Shaping a minibinder against bacterial Hfq

A phenylalanine in a loop, beside the edge of a beta sheet, was the landmark of this site on Hfq, the bacterial RNA-binding protein. Facing it was a minibinder of 87 residues. All the structures and binding effects that follow were computed, not measured.

The target sequence was: MTNKINLQDAFLEALKKAKAAVNIYLLNGVKLQGIVKDYDNFTVLLKSQEKEQLIYKHAISTIQEGEKE

The binder began as: MAAIIARIRRMRDELGPKGAMGLFLFIREEEGEANGRALAAILPNPAVVTYESARERRRAYRRGRRLFRREFSRAERRALADELRSA

Predicted starting complex, target first:
């Protein structure tokens, strides 16, 4: 049983619960912005306005909490 | 594993990018963490798929699930889930 804390998932859970605006930088240089709606072992679901973007974790370089107002 | 992946690739080609992501989501729900290699075979390029709404994403999921259920019998689906779970 692998109960070790996954630091990325812990971070995603906190962002999801806070409904925080995030910046997600992809390995190909694309920057995505939105709120983490959900995630699983392979993907992050990001919501921006009405659009939903499903992002493969293996394509993510950095997940950064955005500016608060 | 290879034969299963080949069938999944054919389904991906029939569905297109948004539908293939729906199929990925369905398979993820059915078999958990052991499915990475099979899902990599489903997921060509892009790193991200954008849906115009939550309704569109749910529709794509249902399309993928429907095709998967049509292409694999109930017995085959159980065998697939066990193989992916054990991988």
């Amino acid at each position: 049983m692998t109960n070790k804390i996954n630091l990325q998932d812990a971070f995603l859970e906190a962002l999801k619960k806070a409904k925080a605006a995030v910046n997600i930088y992809l390995l190909n240089g694309v920057k995505l912005q939105g709120i983490v709606k959900d995630y699983d072992n392979f993907t992050v679901l990001l919501k921006s306005q009405e659009k939903e973007q499903l992002i493969y974790k293996h394509a993510i370089s950095t997940i950064q909490e955005g500016e608060k107002e | 594993m290879a034969a299963i992946i080949a069938r999944i690739r054919r389904m991906r080609d029939e569905l297109g990018p948004k539908g293939a992501m729906g199929l990925f989501l369905f398979i993820r729900e059915e078999e958990g963490e052991a499915n990475g290699r099979a899902l990599a075979a489903i997921l060509p390029n892009p790193a991200v798929v954008t849906y115009e709404s939550a309704r569109e994403r749910r529709r794509a999921y249902r399309r993928g699930r429907r095709l998967f259920r049509r292409e694999f019998s109930r017995a085959e689906r159980r065998a697939l889930a066990d193989e992916l779970r054990s991988a």

That phenylalanine was Hfq F42. Nearby, binder A47, V49 and Y51 made backbone hydrogen bonds with Hfq Y56, L54 and E52, extending the sheet. The binder's second helix laid M21, F24 and L25 over Hfq T43, L54 and Y56, while binder R28, E52 and R57 formed salt bridges with Hfq D40, K51 and E52, respectively.

Should the binder carry S86->A, the prediction ran, its affinity would hold about steady. Neither side chain reached Hfq from this position in the fifth helix, so losing the hydroxyl probably mattered little. The starting design stayed.

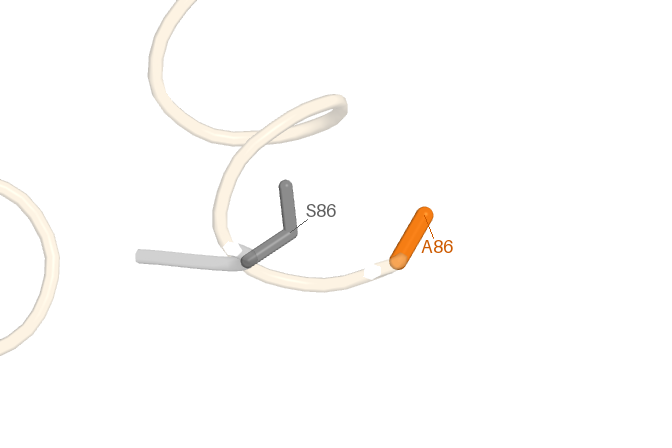
Binder S86->A, with the old side chain gray, the new one orange, and no Hfq residue near enough to be drawn in blue. Only one of the repeated predictions is pictured each time, with dashes for its possible hydrogen bonds; the description keeps to bonds found in a majority of the models.

Within the binder, G36->P did not appreciably alter predicted affinity. The glycine, in the third helix, had grazed Hfq F42, whereas the proline made no lasting contact. Binder Y51 picked up packing against Hfq L54, but the mutant was not kept.

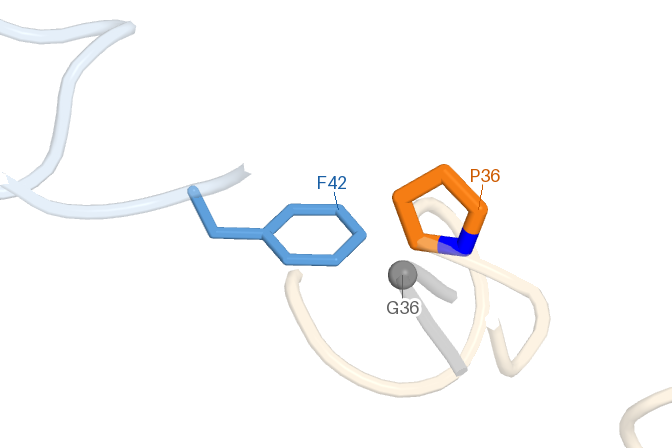
Binder G36->P beside Hfq F42.

With Y51->Q, the modelled binder appeared to hold Hfq less tightly. This strand residue had paired with the backbone of Hfq E52, and the mutant could not be placed reliably. Glutamine offered the same backbone groups, so the aromatic ring had perhaps helped to seat the strand.

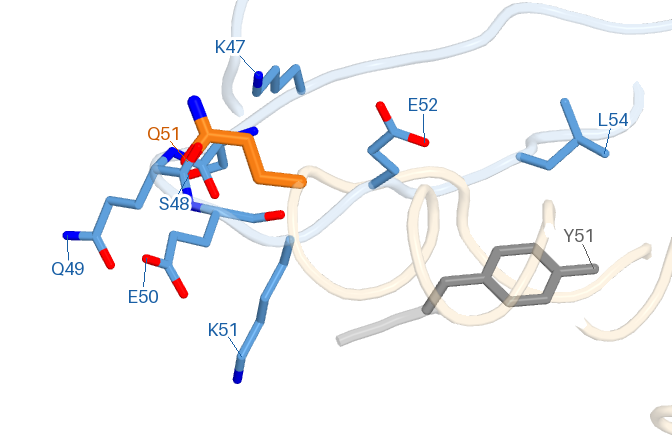
Binder Y51->Q, laid onto the earlier pose, near Hfq K51, E52 and L54.

With E52->H and A54->L, predicted affinity fell. Binder E52, in the loop after the strand, had bridged to Hfq K51, and binder A54, in the fourth helix, had brushed Hfq E50 and E52. No dependable complex emerged. Losing the charge pair or pushing a leucine toward acidic residues could each have been responsible.

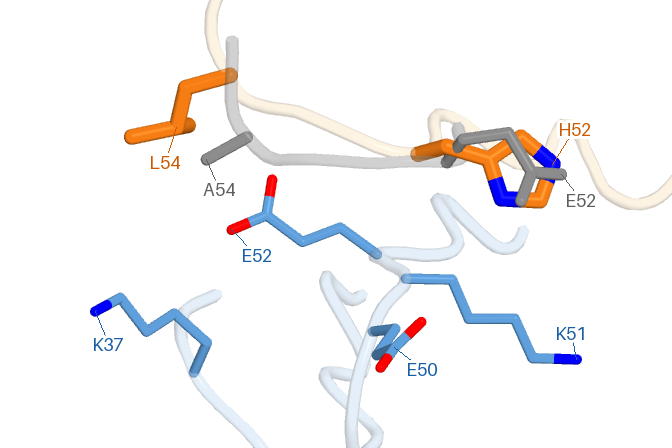
Binder E52->H and A54->L with Hfq K37, E50, K51 and E52.

Consider G36->P with N45->L, which improved predicted binding and became the best design so far. This time the proline rested on Hfq F42, while the new loop leucine had no steady partner. Binder L25 gained Hfq T43 and binder Y51 gained Hfq L54, though binder L43 left Hfq Y56. Since the proline alone had been neutral, the leucine seemed to matter, by itself or in combination.

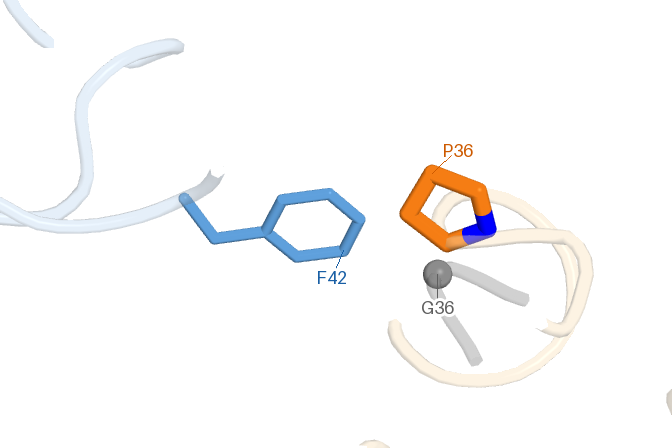
Binder G36->P next to Hfq F42.

Should this new design carry R28->L, its affinity was expected to stay much the same. By now binder R28, in the second helix, lay against Hfq F42, and leucine did likewise. A nonpolar side chain apparently served as well as a charged one, but the mutation was not adopted.

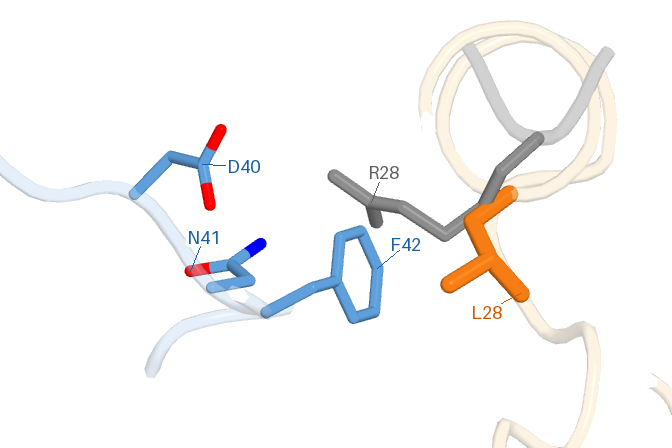
Binder R28->L with Hfq D40, N41 and F42.

Within the binder, G32->P left computed affinity essentially unchanged and was set aside. This loop position had no regular contact with Hfq before or after. Binder L25 slipped off Hfq T43, at no evident cost.

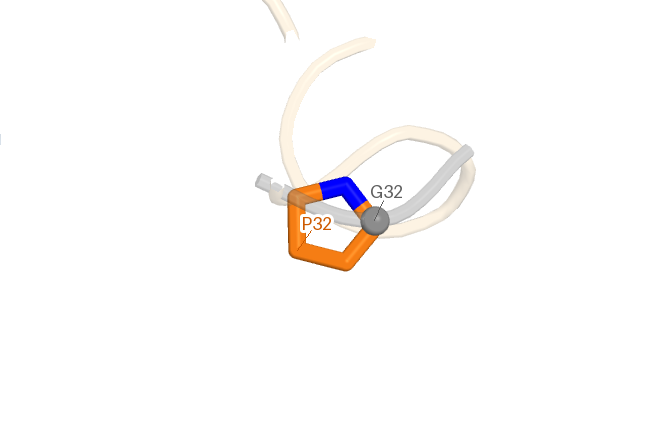
Binder G32->P, with no Hfq residue close enough to show.

With L25->V and S86->A, the binder appeared to bind about as tightly in the prediction. The shorter valine only skimmed Hfq T43 and L54, where leucine had sat against T43, and binder position 86 remained out of contact. Binder Y61 replaced Y51 against Hfq L54, possibly compensating. Neither mutation was retained.

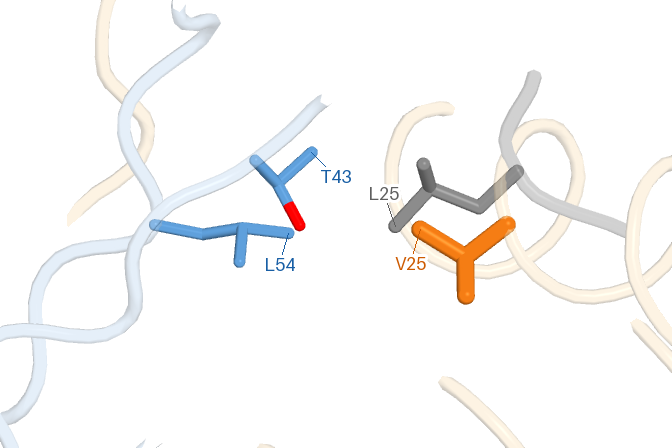
Binder L25->V with Hfq T43 and L54.

With R28->Y, P36->F and R57->Y, predicted affinity fell sharply, and the binder found no convincing position. Binder R28 and P36 had both touched Hfq F42, while R57, in the fourth helix, had lain on Hfq L45 and bridged to Hfq E52. Two new rings may have crowded the phenylalanine, or the lost charge may have hurt; this mutant could not separate those explanations.

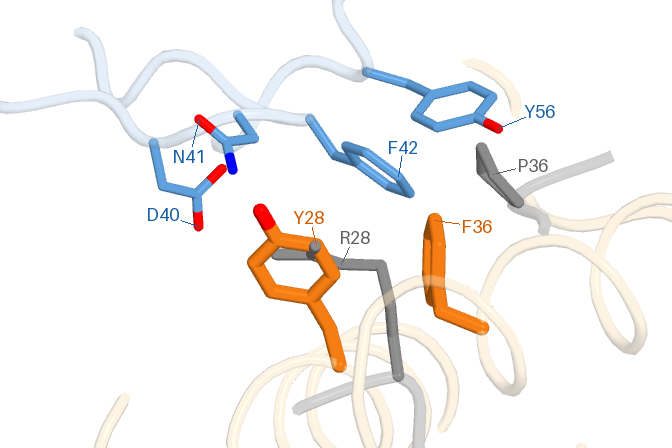
Binder R28->Y and P36->F, laid onto the earlier pose, with Hfq D40, N41, F42 and Y56.

Consider R28->F with V48->K, which worsened predicted binding and left the binder's placement uncertain. On the binder's strand, V48 had nestled among Hfq L32, Q53 and I55, a largely nonpolar setting in which a lysine charge would probably be costly. Still, the new ring at binder position 28, where arginine had met Hfq F42, could have contributed.

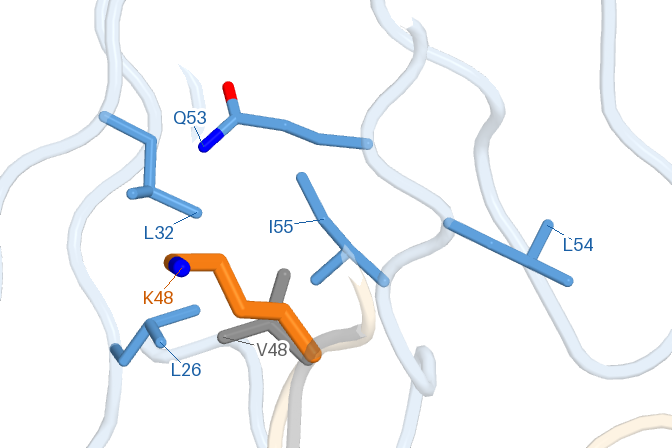
Binder V48->K among Hfq L26, L32, Q53, L54 and I55.

Should the binder carry F24->L, L25->Y and E33->S, its affinity was predicted to hold roughly level. In the second helix, L24 preserved the phenylalanine's packing on Hfq Y56, while Y25 gave up Hfq T43 and merely grazed D40. The loop serine lost the glutamate's faint contact with Hfq N41 and F42. These positions seemed fairly tolerant, but the mutant went no further.

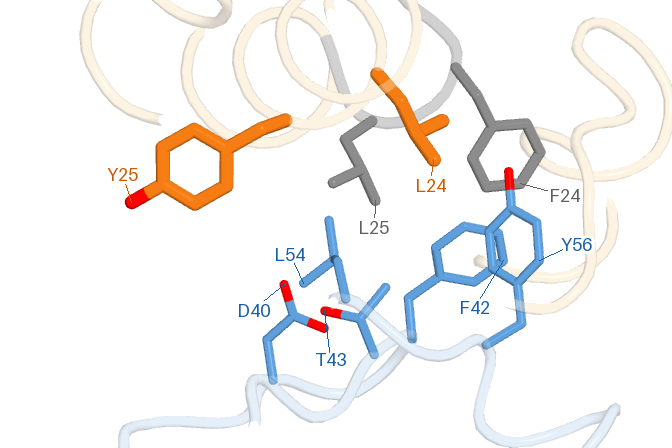
Binder F24->L and L25->Y with Hfq D40, F42, T43, L54 and Y56.

Within the binder, R28->M, E76->D and A81->R together increased predicted affinity, and all were carried forward. Methionine took over the arginine's place on Hfq F42, and both fifth-helix positions stayed out of contact. Binder L25, A40 and R57 gained packing on Hfq F42, Y56 and L54, respectively. A flexible, nonpolar methionine plausibly suited the aromatic ring, but leucine there had been neutral, and no single mutation could claim the gain.

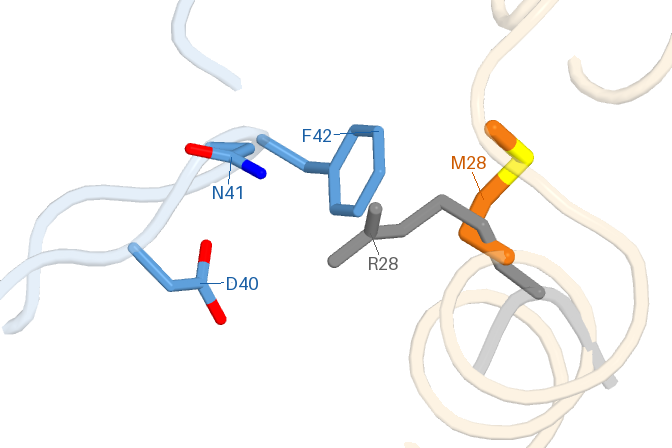
Binder R28->M with Hfq D40, N41 and F42.

With P44->R, the modelled binder appeared to bind far more tightly, and this became the best design so far. Neither residue at this loop position made steady contact with Hfq, and the only shift was that binder R57 left Hfq L54. The contacts did not explain the gain. Removing proline might have relaxed the loop leading into the strand, but that was conjecture.

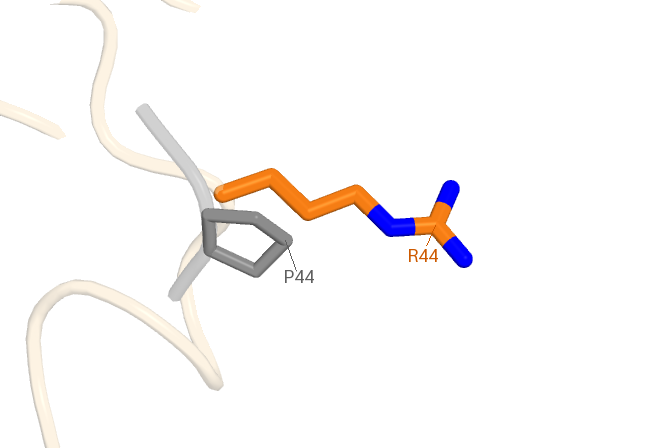
Binder P44->R, with no Hfq residue near enough to draw.

With M21->W, M28->Q and L45->P, computed affinity dropped steeply. In the second helix, tryptophan spread from the methionine's partner, Hfq L54, onto T43 and Y56, and glutamine still met Hfq F42. Binder L45 had by now settled on Hfq Y56, a contact that proline lost. Binder F24 and L25 also came away from Hfq Y56 and T43, suggesting that the bulky tryptophan might have displaced its neighbours, although its effect was not isolated.

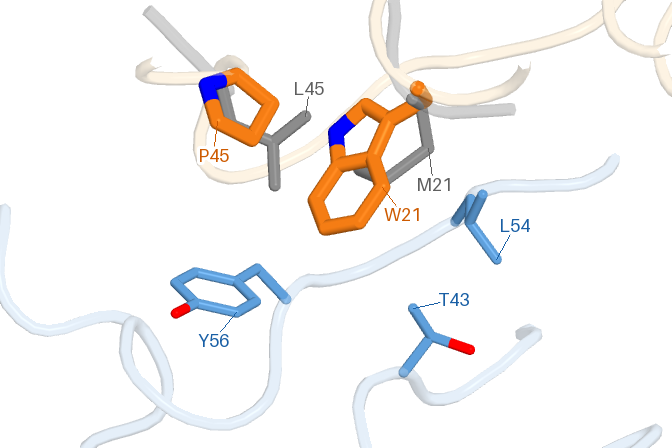
Binder M21->W and L45->P with Hfq T43, L54 and Y56.

Consider A6->R, E31->M and F72->M, which tended to leave predicted binding alone. These positions, in the binder's first helix, second helix and a later loop, had no stable contact with Hfq in either form. The mutations were not kept.

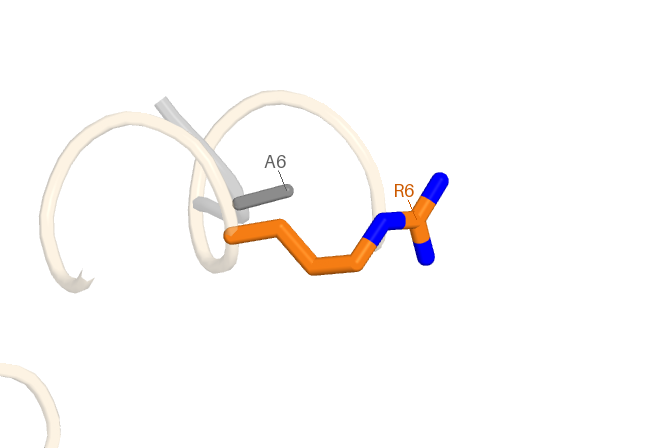
Binder A6->R, with no Hfq residue within drawing range.

Should the binder carry E52->M, its affinity was expected to fall a long way. Uncharged methionine could not replace the loop glutamate's salt bridge to Hfq K51, and no trustworthy complex was obtained. As a lone mutation, it pointed to that charge pair as important, in keeping with the earlier mutant that put histidine there.

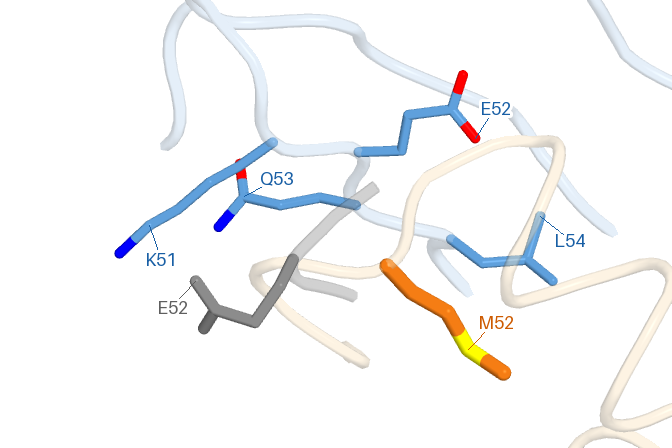
Binder E52->M, laid onto the earlier pose, with Hfq K51, E52, Q53 and L54.

Within the binder, M21->D greatly decreased predicted affinity. Aspartate still touched Hfq L54 and even added packing and a hydrogen bond with Hfq Y56. However, binder L25, A40 and Y51 lost their packing on Hfq T43, Y56 and L54. The new bond probably could not pay for a charge against leucine and the loosening around it.

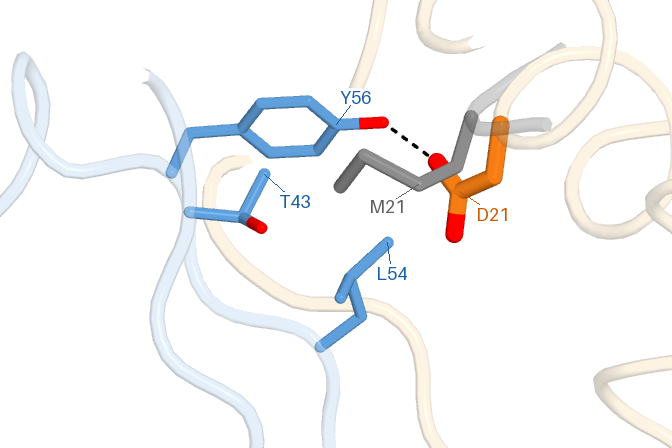
Binder M21->D with Hfq T43, L54 and Y56.

With P36->G, L45->Q and E83->F, the binder appeared to bind less tightly in the prediction. Glycine lost the proline's contact with Hfq F42, glutamine only brushed Hfq Y56, and position 83, in the binder's fifth helix, stayed out of contact. Binder M21 and M28 moved onto Hfq Y56, but binder A40 left it and F24 left both rings. Thinner nonpolar cover at binder positions 36 and 45 was a plausible cause.

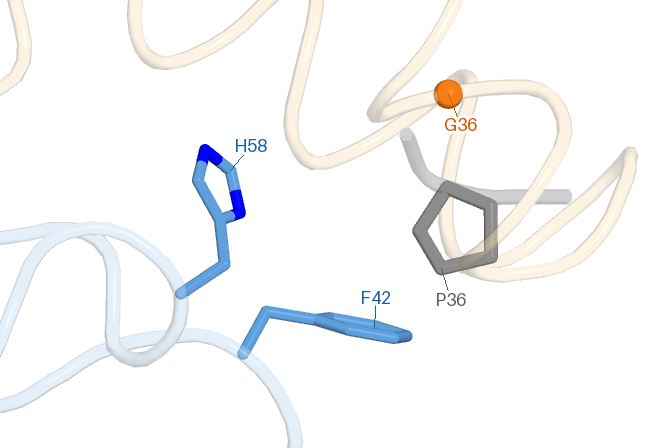
Binder P36->G with Hfq F42 and H58.

With P36->L, E52->L and R57->E, predicted affinity fell heavily, and the complex could not be modelled with confidence. The mutant replaced the proline on Hfq F42, removed the acidic partner of Hfq K51, and put a negative charge where arginine had paired with Hfq E52. Any relief from the arginine's repulsion by Hfq K37 was apparently outweighed, and losing binder E52 might alone have sufficed.

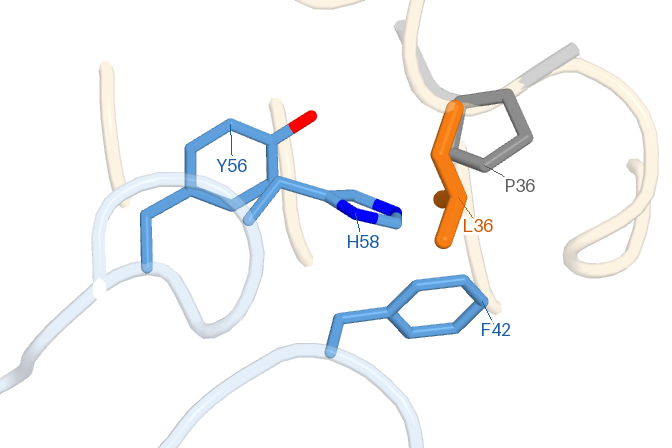
Binder P36->L, laid onto the earlier pose, with Hfq F42, Y56 and H58.

The best design overall was the one completed by P44->R, which also carried R28->M, G36->P, N45->L, E76->D and A81->R. It had a confidently modelled interface and was predicted to bind far better than the starting design.

Its sequence was: MAAIIARIRRMRDELGPKGAMGLFLFIMEEEGEANPRALAAILRLPAVVTYESARERRRAYRRGRRLFRREFSRADRRALRDELRSA

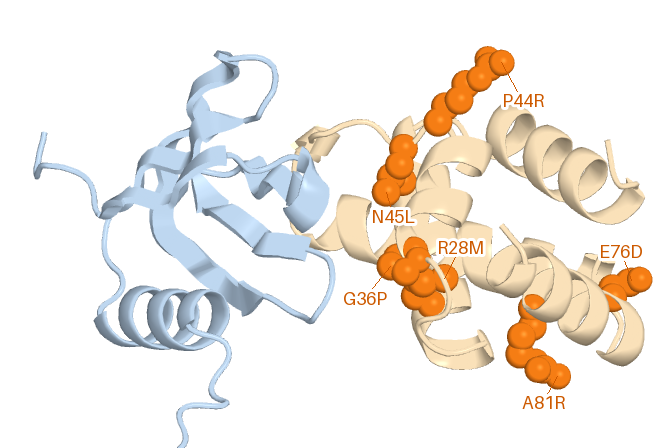
The whole final complex, with Hfq pale blue, the binder pale orange, and side chains that differ from the start as orange spheres.

What, then, did Hfq want from a binder? The predictions favored a strand pairing binder A47, V49 and Y51 with the target's sheet, with an aromatic ring at 51 and nonpolar V48 against Hfq L26, L32 and I55. They favored an acid at binder position 52 for Hfq K51 and, less certainly, arginine at 57 for Hfq E52.

They also favored moderately sized nonpolar side chains alongside: binder M21 on Hfq L54, binder M28 and P36 on Hfq F42, and binder A40 and L45 on Hfq Y56, with more latitude at binder F24 and L25. Arginine was strongly preferred to proline at binder position 44, for no reason visible in the contacts. The clearest things to avoid in the binder were aspartate at 21, glutamine at 51 and loss of the charge at 52. Lysine at 48 and large aromatic rings at 21, 28 or 36 also looked unfavorable, though they were only ever tried alongside other mutations.